A binder for this peroxiredoxin from Actinomycetota has to grip a surface made mostly of loops, where aromatic rings lie among acidic side chains and backbone polar groups. Covering the rings is generally favorable, but burying a polar group costs energy unless a new partner replaces its water.

The target sequence: MPEIGDIAPDFTLKETFDTSVTLSDYRGKQNVLLFFHPFSYTEICEGEICELRDDARYERDDLVILNVACDAWPIRQAYKEQLGANGVFLADFWPHGVASKAYGVFDEEWGTCMRGTFLIDMEGVIREKTVNMFIGDRRDQSNYLDSLS

The starting binder, a 65-residue minibinder with two helices and an N-terminal loop: LSKFFKIGDGPKGKEKRKVYEAFFEAYRILYKMLKETDDEKIIEAIEDMHVDNVELFRKRMKKLN

Predicted structure:
């Protein structure tokens, strides 16, 4: 699991059938809130994501939210649409959990990710980290952006 | 099961538990199959099965909420 001050592990994940997102493409452009959650369409995940959607702190041009789960891309896009959620929804489906494993938030027993959040600055450095080791507990979302001005 | 989701004490808690259990059983089978292959056609078939499993879960939960 990367630590605060580390260079964030890079990845390329599918957004849609013919589009992909590479984390390092945001360097020099935007801060990234990297948000891992378990299965789409579950109550705790929905609550967390709707809270991000409804919080004006995330309405800034220098920030993108990358929302990552191990579901296939059609599910990721349908889930985003149903919630009216902000950010970019990505599928950590193939190689399965490759990004989640690089961030130390992949559960090998169940093949999905834990509740991990990483704030990555424009230089690709991790500035904030919130990881719940018990995925049944909703994250405290009050401090994700503390290192940003 | 409770590791991932709190199955509440609502009026349909037992039925919701069964729906979650069916979803996770299928998901774990598909996950094990993904670990055993590099074949693109098999991976695409597993992806399609995963989509179907999630859609069935979503529909079943919608009926219970």
């Amino acid at each position: 699991m990367p630590e605060i001050g580390d260079i964030a592990p890079d990845f390329t994940l599918k957004e849609t059938f013919d589009t992909s997102v590479t984390l390092s493409d945001y360097r020099g452009k935007q801060n990234v809130l990297l948000f891992f959650h378990p299965f789409s369409y579950t109550e705790i995940c929905e609550g967390e994501i709707c809270e991000l959607r409804d919080d004006a702190r995330y309405e800034r041009d220098d920030l993108v939210i990358l929302n990552v789960a191990c579901d296939a891309w059609p599910i990721r896009q349908a889930y985003k649409e149903q919630l009216g959620a902000n950010g970019v929804f990505l599928a950590d489906f193939w190689p399965h959990g490759v990004a989640s494993k690089a961030y130390g938030v992949f559960d090998e027993e169940w093949g999905t990710c834990m509740r991990g959040t990483f704030l990555i600055d424009m230089e690709g450095v991790i500035r904030e980290k919130t990881v719940n080791m018990f995925i049944g507990d909703r994250r405290d979302q009050s401090n994700y952006l503390d290192s940003l001005s | 099961l409770s590791k991932f989701f709190k199955i509440g004490d609502g009026p349909k808690g037992k039925e919701k538990r069964k729906v979650y259990e069916a979803f996770f059983e299928a998901y774990r089978i598909l996950y094990k199959m993904l670990k055993e292959t590099d074949d693109e056609k098999i991976i695409e078939a597993i992806e399609d099965m995963h989509v179907d499993n999630v859609e069935l879960f979503r529909k079943r939960m919608k009926k219970l909420n």

All structures and outcomes here are computed, with no measured affinities behind them. Each step mutates the running best, initially the starting binder, and is compared with it.

We begin with Y31A. In the first helix, Tyr31 lies against the target's His96, Phe106, Glu108, Trp110 and Gly111, and hydrogen-bonds to Glu108. Predicted stability is about the same, so the starting design stays. Alanine reaches only His96, but the binder's Lys35 gains a salt bridge to Glu108, which may compensate.

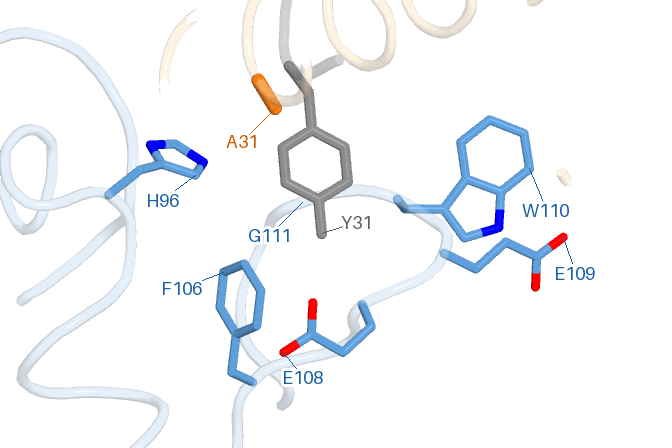
Y31A near the target's His96, Glu108 and Trp110, with the old side chain gray, the new one orange and target residues blue. The close-ups each come from a single predicted structure, whose polar contacts are dashed; a bond that most other predictions lack is treated as absent in the text.

F24M, Y27T and Y31K replace three rings along that helix. Besides Tyr31's contacts, Phe24 covers the target's Phe39 and Trp110, while Tyr27 touches Phe39 and bonds to the Gly111 backbone. The trio is predicted to destabilize the complex severely, and no reliable binding mode emerges. Losing so much aromatic surface at once is a plausible cause.

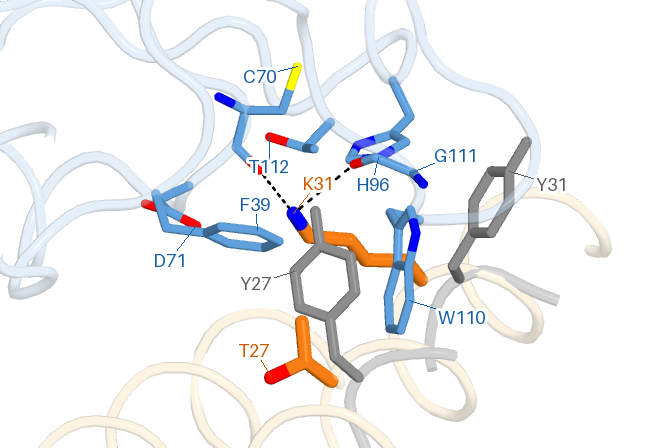
Y31K and Y27T near the target's Phe39, His96, Trp110 and Gly111.

Y27L changes that same Tyr27, while V51A shortens a second-helix valine resting on the target's Pro74 and Ile75. Together they are predicted to destabilize the complex. Leucine keeps Phe39 but cannot hydrogen-bond to Gly111, and alanine no longer reaches Pro74. Either loss could matter.

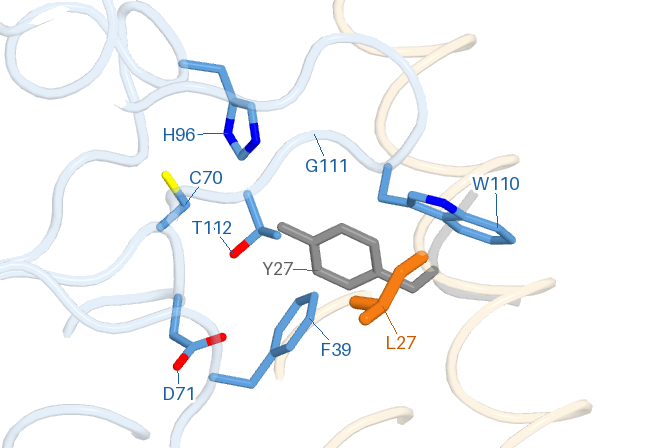
Y27L beside the target's Phe39 and Gly111.

Next come K6L, L34D and R58V. Lys6, in the N-terminal loop, pairs with the target's Asp137; Leu34, in the first helix, nestles against Phe93, Trp94 and His96; Arg58, in the second, lies on Tyr41. A large destabilization is predicted, with no trustworthy placement of the binder. Forcing aspartate's charge against aromatic rings is one suspect among three.

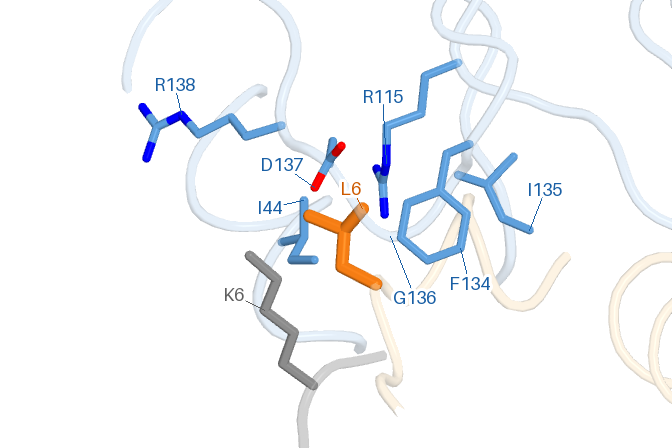
K6L laid onto the earlier pose, near the target's Gly136 and Asp137.

Y31N and L34H put polar side chains in place of the two residues that share the target's His96. This pair is predicted to destabilize the complex sharply, leaving the binder's position uncertain. Since position 31 tolerates alanine, suspicion falls on losing the hydrophobic Leu34, though asparagine may carry its own cost.

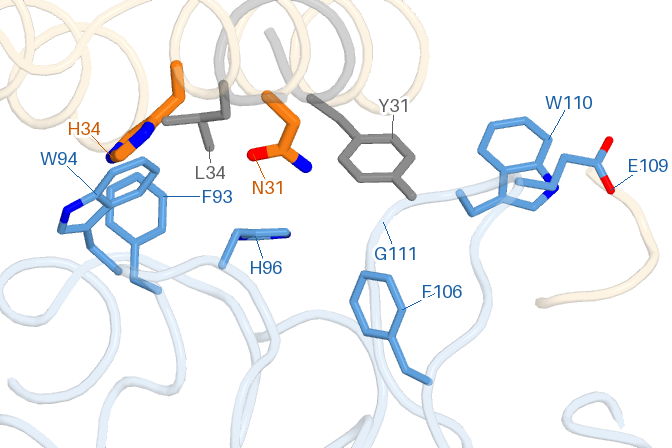
Y31N and L34H near the target's Phe93, Trp94, His96 and Trp110.

F23Y and Y27H alter two first-helix rings on the target's Phe39, the latter also bonded to Gly111. The combination is predicted to stabilize the complex and becomes the running best. Tyr23 adds a hydrogen bond to the Ser40 backbone, and His27 preserves the one to Gly111. Both still cover Phe39, so rings with polar groups seem to suit this patch, though the two mutations cannot be credited separately.

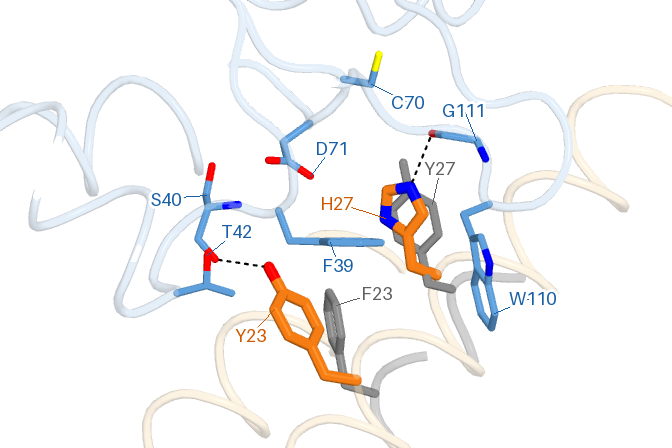
Y27H and F23Y around the target's Phe39, Ser40 and Gly111.

K6R swaps a lysine that now only grazes the target's Gly136 and Asp137. The prediction hardly moves, and the running best stands. Arginine finds no lasting partner, suggesting that this position contributes little here.

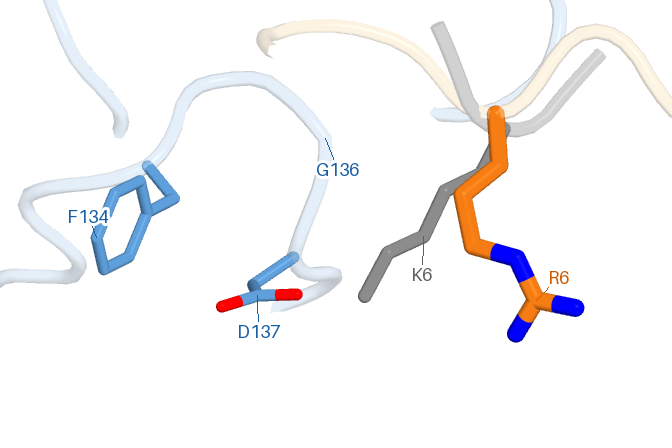
K6R near the target's Gly136 and Asp137.

L1F, Y31V and I43F change the N-terminal leucine on the target's Trp110, the tyrosine bonded to Glu108, and a second-helix isoleucine on Trp94. Predicted stability falls. Phe1 keeps Trp110, Val31 retains only His96, and Phe43 adds Phe93. The binder's Tyr23 also loses its bond to Ser40, so the altered side chains may shift the fit, but no single cause stands out.

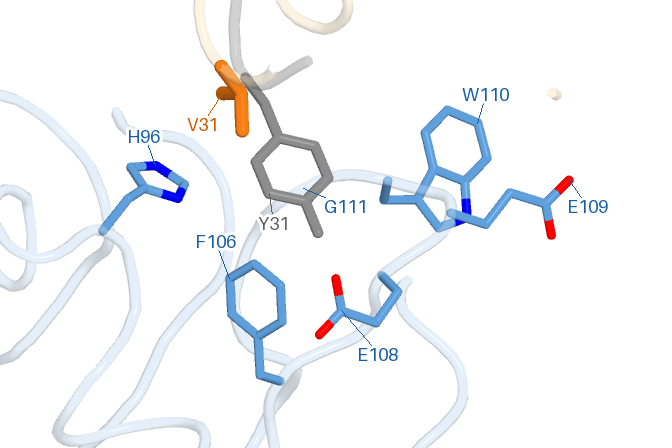
Y31V near the target's His96, Phe106, Glu108 and Trp110.

E25I and R58F affect one helix each. Glu25 touches the target's Trp110, while Arg58 lies on Tyr41 and now hydrogen-bonds to Gln82. The pair is predicted to destabilize the complex greatly. The binder docks differently, with Ile25 out of steady contact and Phe58 on Pro74, Ile75 and Ala78. The new ring may favor that hydrophobic patch at the expense of the original arrangement.

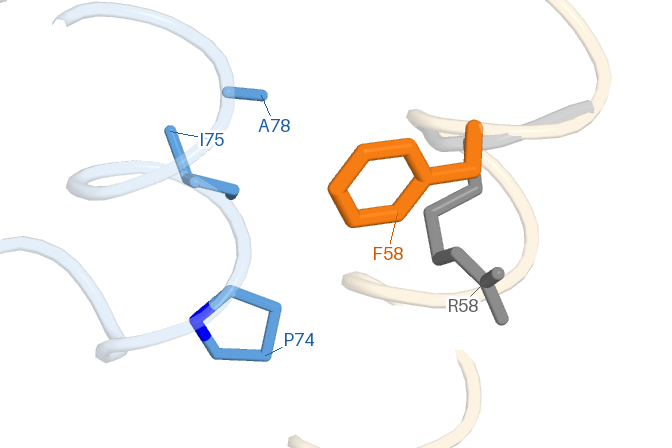
R58F near the target's Pro74, Ile75 and Ala78, with the old binder laid onto the new pose.

F24I, K32L and H50S follow. Phe24 now spans the target's Phe39, Thr42 and Trp110; Lys32, in the first helix, has no regular partner; His50, in the second, touches Phe93. The result is a predicted tie, and none is kept. Ile24 still covers both rings, Leu32 stays uninvolved and Ser50 still meets Phe93, so the main packing apparently survives.

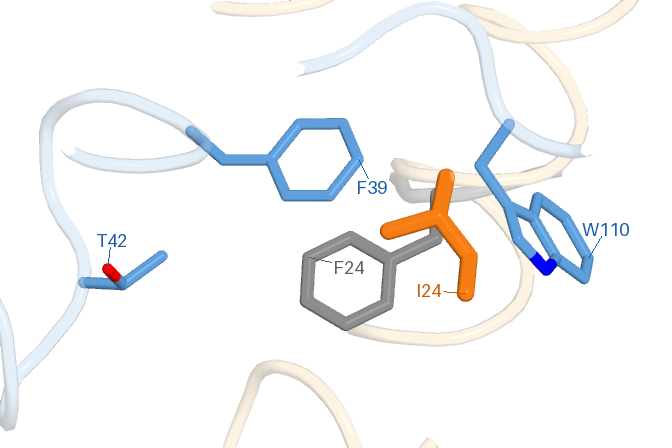
F24I beside the target's Phe39, Thr42 and Trp110.

F24Y adds a hydroxyl to that same phenylalanine. Predicted stability is again essentially unchanged, and Phe24 stays. Tyrosine loses the target's Thr42 but keeps Phe39 and Trp110, suggesting that covering those rings matters more than exact shape.

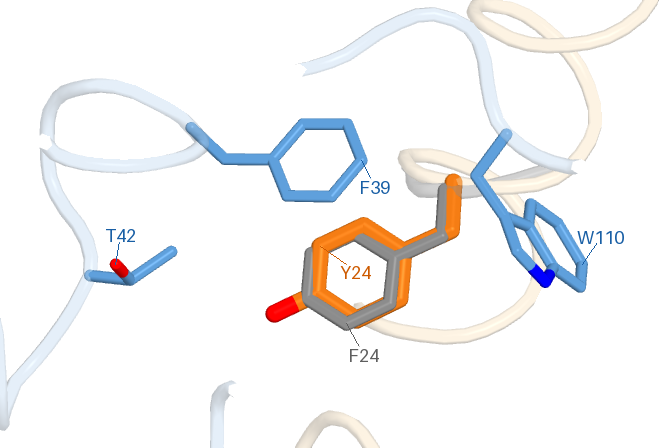
F24Y beside the target's Phe39, Thr42 and Trp110.

K6Q, Y23F and T37A change the lysine skimming the target's Asp137, the tyrosine bonded to Ser40, and a threonine between the helices that brushes Trp94. The set is predicted to destabilize the complex. Gln6 hydrogen-bonds to Asp137 and Ala37 remains peripheral, but Phe23 cannot bond to Ser40. That supports a role for the hydroxyl without isolating it.

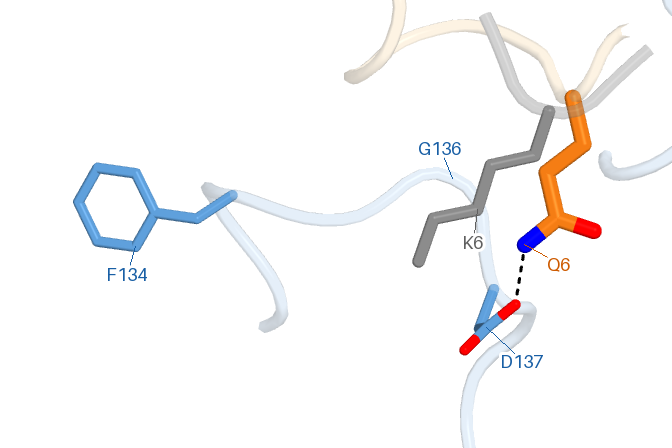
K6Q near the target's Gly136 and Asp137.

E47R reverses the charge of a second-helix residue lying on the target's Ala72 and Phe93. It is predicted to be roughly neutral and is not retained. Arginine touches the same pair, so the side chain's carbon stem probably matters more than its charge.

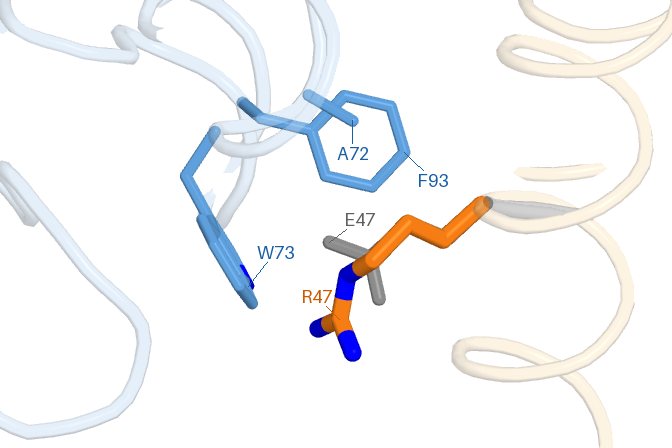
E47R beside the target's Ala72 and Phe93.

K3R replaces an N-terminal loop lysine that, in the running best, leans on the target's Phe134. No real change in stability is predicted, so lysine stays. Arginine forms salt bridges to Asp107 and Glu109 and a backbone bond to Gly136. Lysine makes these same links in the starting model, so they may offer nothing new.

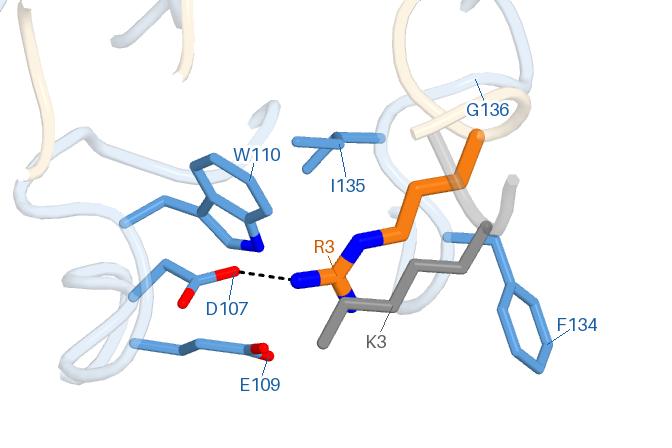
K3R near the target's Asp107, Glu109, Phe134 and Gly136.

I7T, Y31F and V51A alter a loop isoleucine barely reaching the target's Glu43, the tyrosine bonded to Glu108, and the valine on Pro74 and Ile75. The prediction is a less stable complex. Thr7 has no steady contact, Phe31 loses Glu108 and Trp110, and Ala51 loses Pro74. V51A has now appeared in two destabilizing sets, hinting that valine's bulk is useful.

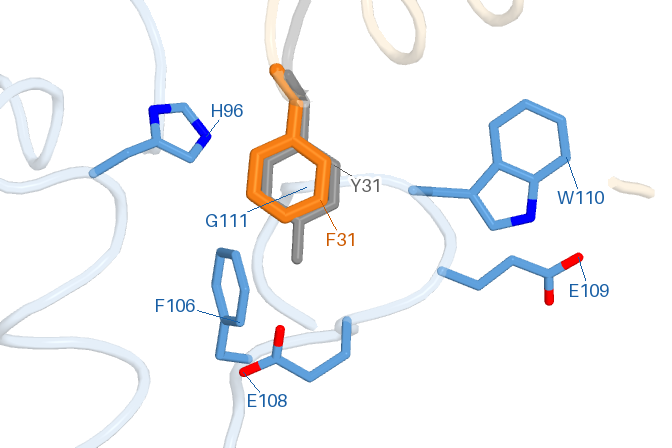
Y31F near the target's His96, Phe106, Glu108 and Gly111.

I43V trims one carbon from the isoleucine on the target's Trp94. Predicted stability holds level, leaving the running best in place. Valine still reaches the ring, which seems sufficient.

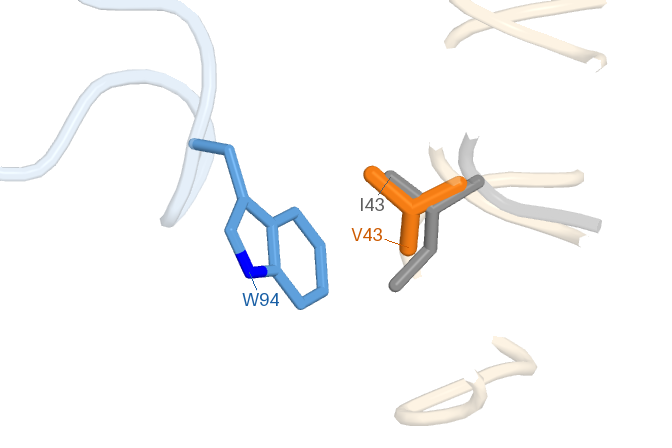
I43V beside the target's Trp94.

H50Q replaces the histidine resting on the target's Phe93. This mutation is predicted to stabilize the complex and joins the running best. Glutamine keeps Phe93, adds Ile75 and hydrogen-bonds to the backbone of Cys70 and Ala72. Its flexible arm probably delivers an amide to groups that neither the rigid histidine nor the short serine engages.

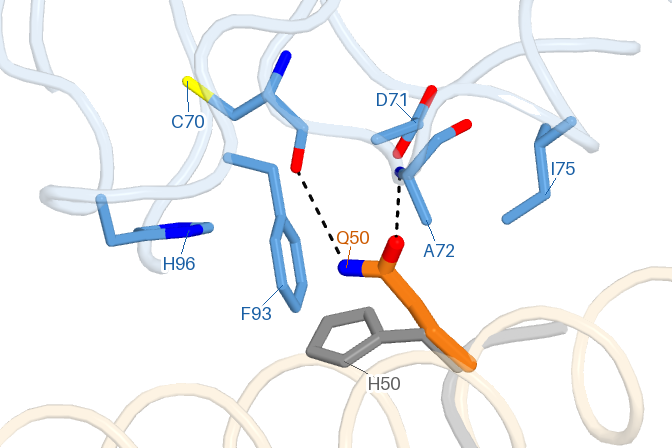
H50Q among the target's Cys70, Ala72, Ile75 and Phe93.

F4V, D38V and E47W come together. The loop residue Phe4 touches the target's Phe39, Trp110 and Ile135; Asp38, between the helices, skims Trp94; Glu47 lies on Ala72 and Phe93. They are predicted to destabilize the complex. Trp47 adds Trp73 and Pro74, but Val38 has no steady partner and Val4 keeps only Ile135. Losing the Phe4 ring may outweigh any benefit from tryptophan.

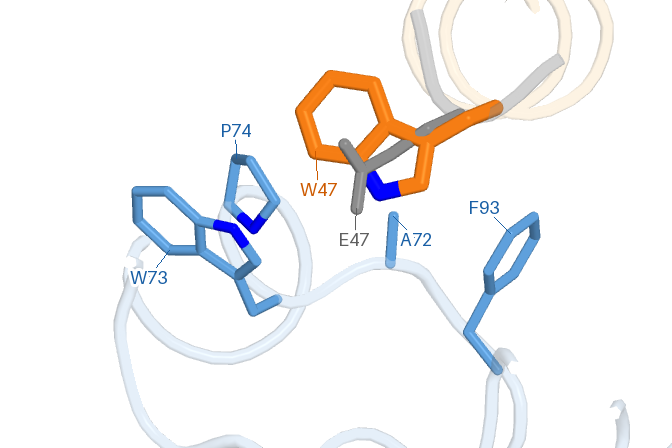
E47W near the target's Ala72, Trp73, Pro74 and Phe93.

K3R is then combined with I7V and E44K. Lys3 currently pairs with the target's Asp107 and makes backbone bonds to Ile135 and Gly136, while the binder's Ile7 and second-helix Glu44 have no stable contacts. The combination is predicted to stabilize the complex and becomes the running best. Arg3 bridges Asp107 and Glu109, lies against Met114 and Phe134, and makes a backbone hydrogen bond with Arg115. The binder's Phe4 gains Pro38 and Met114, while Val7 and Lys44 remain uninvolved. The loop may sit better, but K3R alone was neutral earlier, so arginine cannot take sole credit.

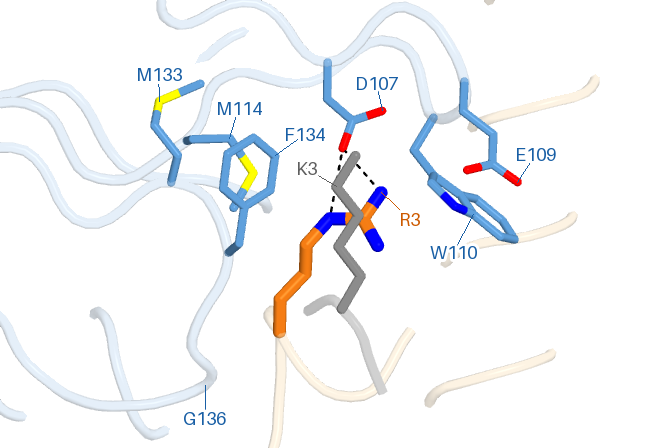
K3R near the target's Asp107, Glu109, Met114 and Phe134.

This design is the overall best. It carries K3R, I7V, F23Y, Y27H, E44K and H50Q, and is predicted to form a far more stable complex than the start, with a confidently modelled interface.

Its sequence: LSRFFKVGDGPKGKEKRKVYEAYFEAHRILYKMLKETDDEKIIKAIEDMQVDNVELFRKRMKKLN

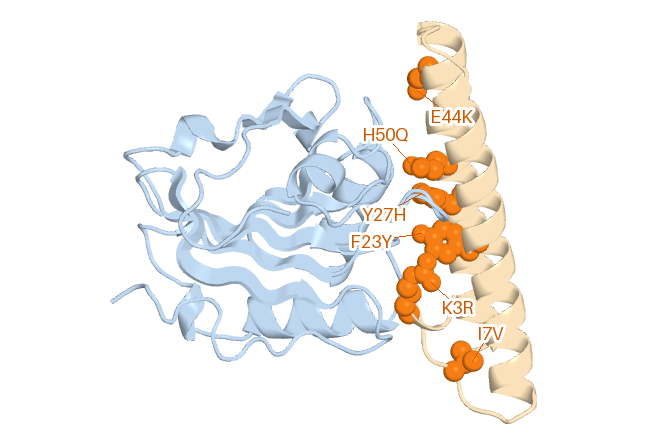
The final complex, with the target pale blue, the binder pale orange and side chains that differ from the start as orange spheres.

For this target, the predictions favor hydrophobic cover over its aromatic residues. Binder Phe4 and a sizeable hydrophobic residue at 24 cover the target's Phe39 and Trp110. Binder Leu34 and isoleucine or valine at 43 meet Trp94, while binder Val51, with the unmutated Val54 and Phe57, covers the patch formed by Pro74, Ile75 and Tyr41.

They also favor polar groups that reach the target's backbone: binder Tyr23 to Ser40, His27 to Gly111 and, with the clearest evidence, Gln50 to Ala72. A positive residue at binder position 3 suits the target's Asp107 and Glu109, and binder Arg58 suits Tyr41 and Gln82. Binder position 47 accepts either charge, and Tyr31 can give way to alanine despite its broad contacts.

The predictions argue against polar residues at binder position 34, smaller ones at 4 or 51, hydrophobic replacements for Arg58, and stripping several rings from the first helix at once. Each warning comes from combined mutations, so the blame on any one position remains an inference.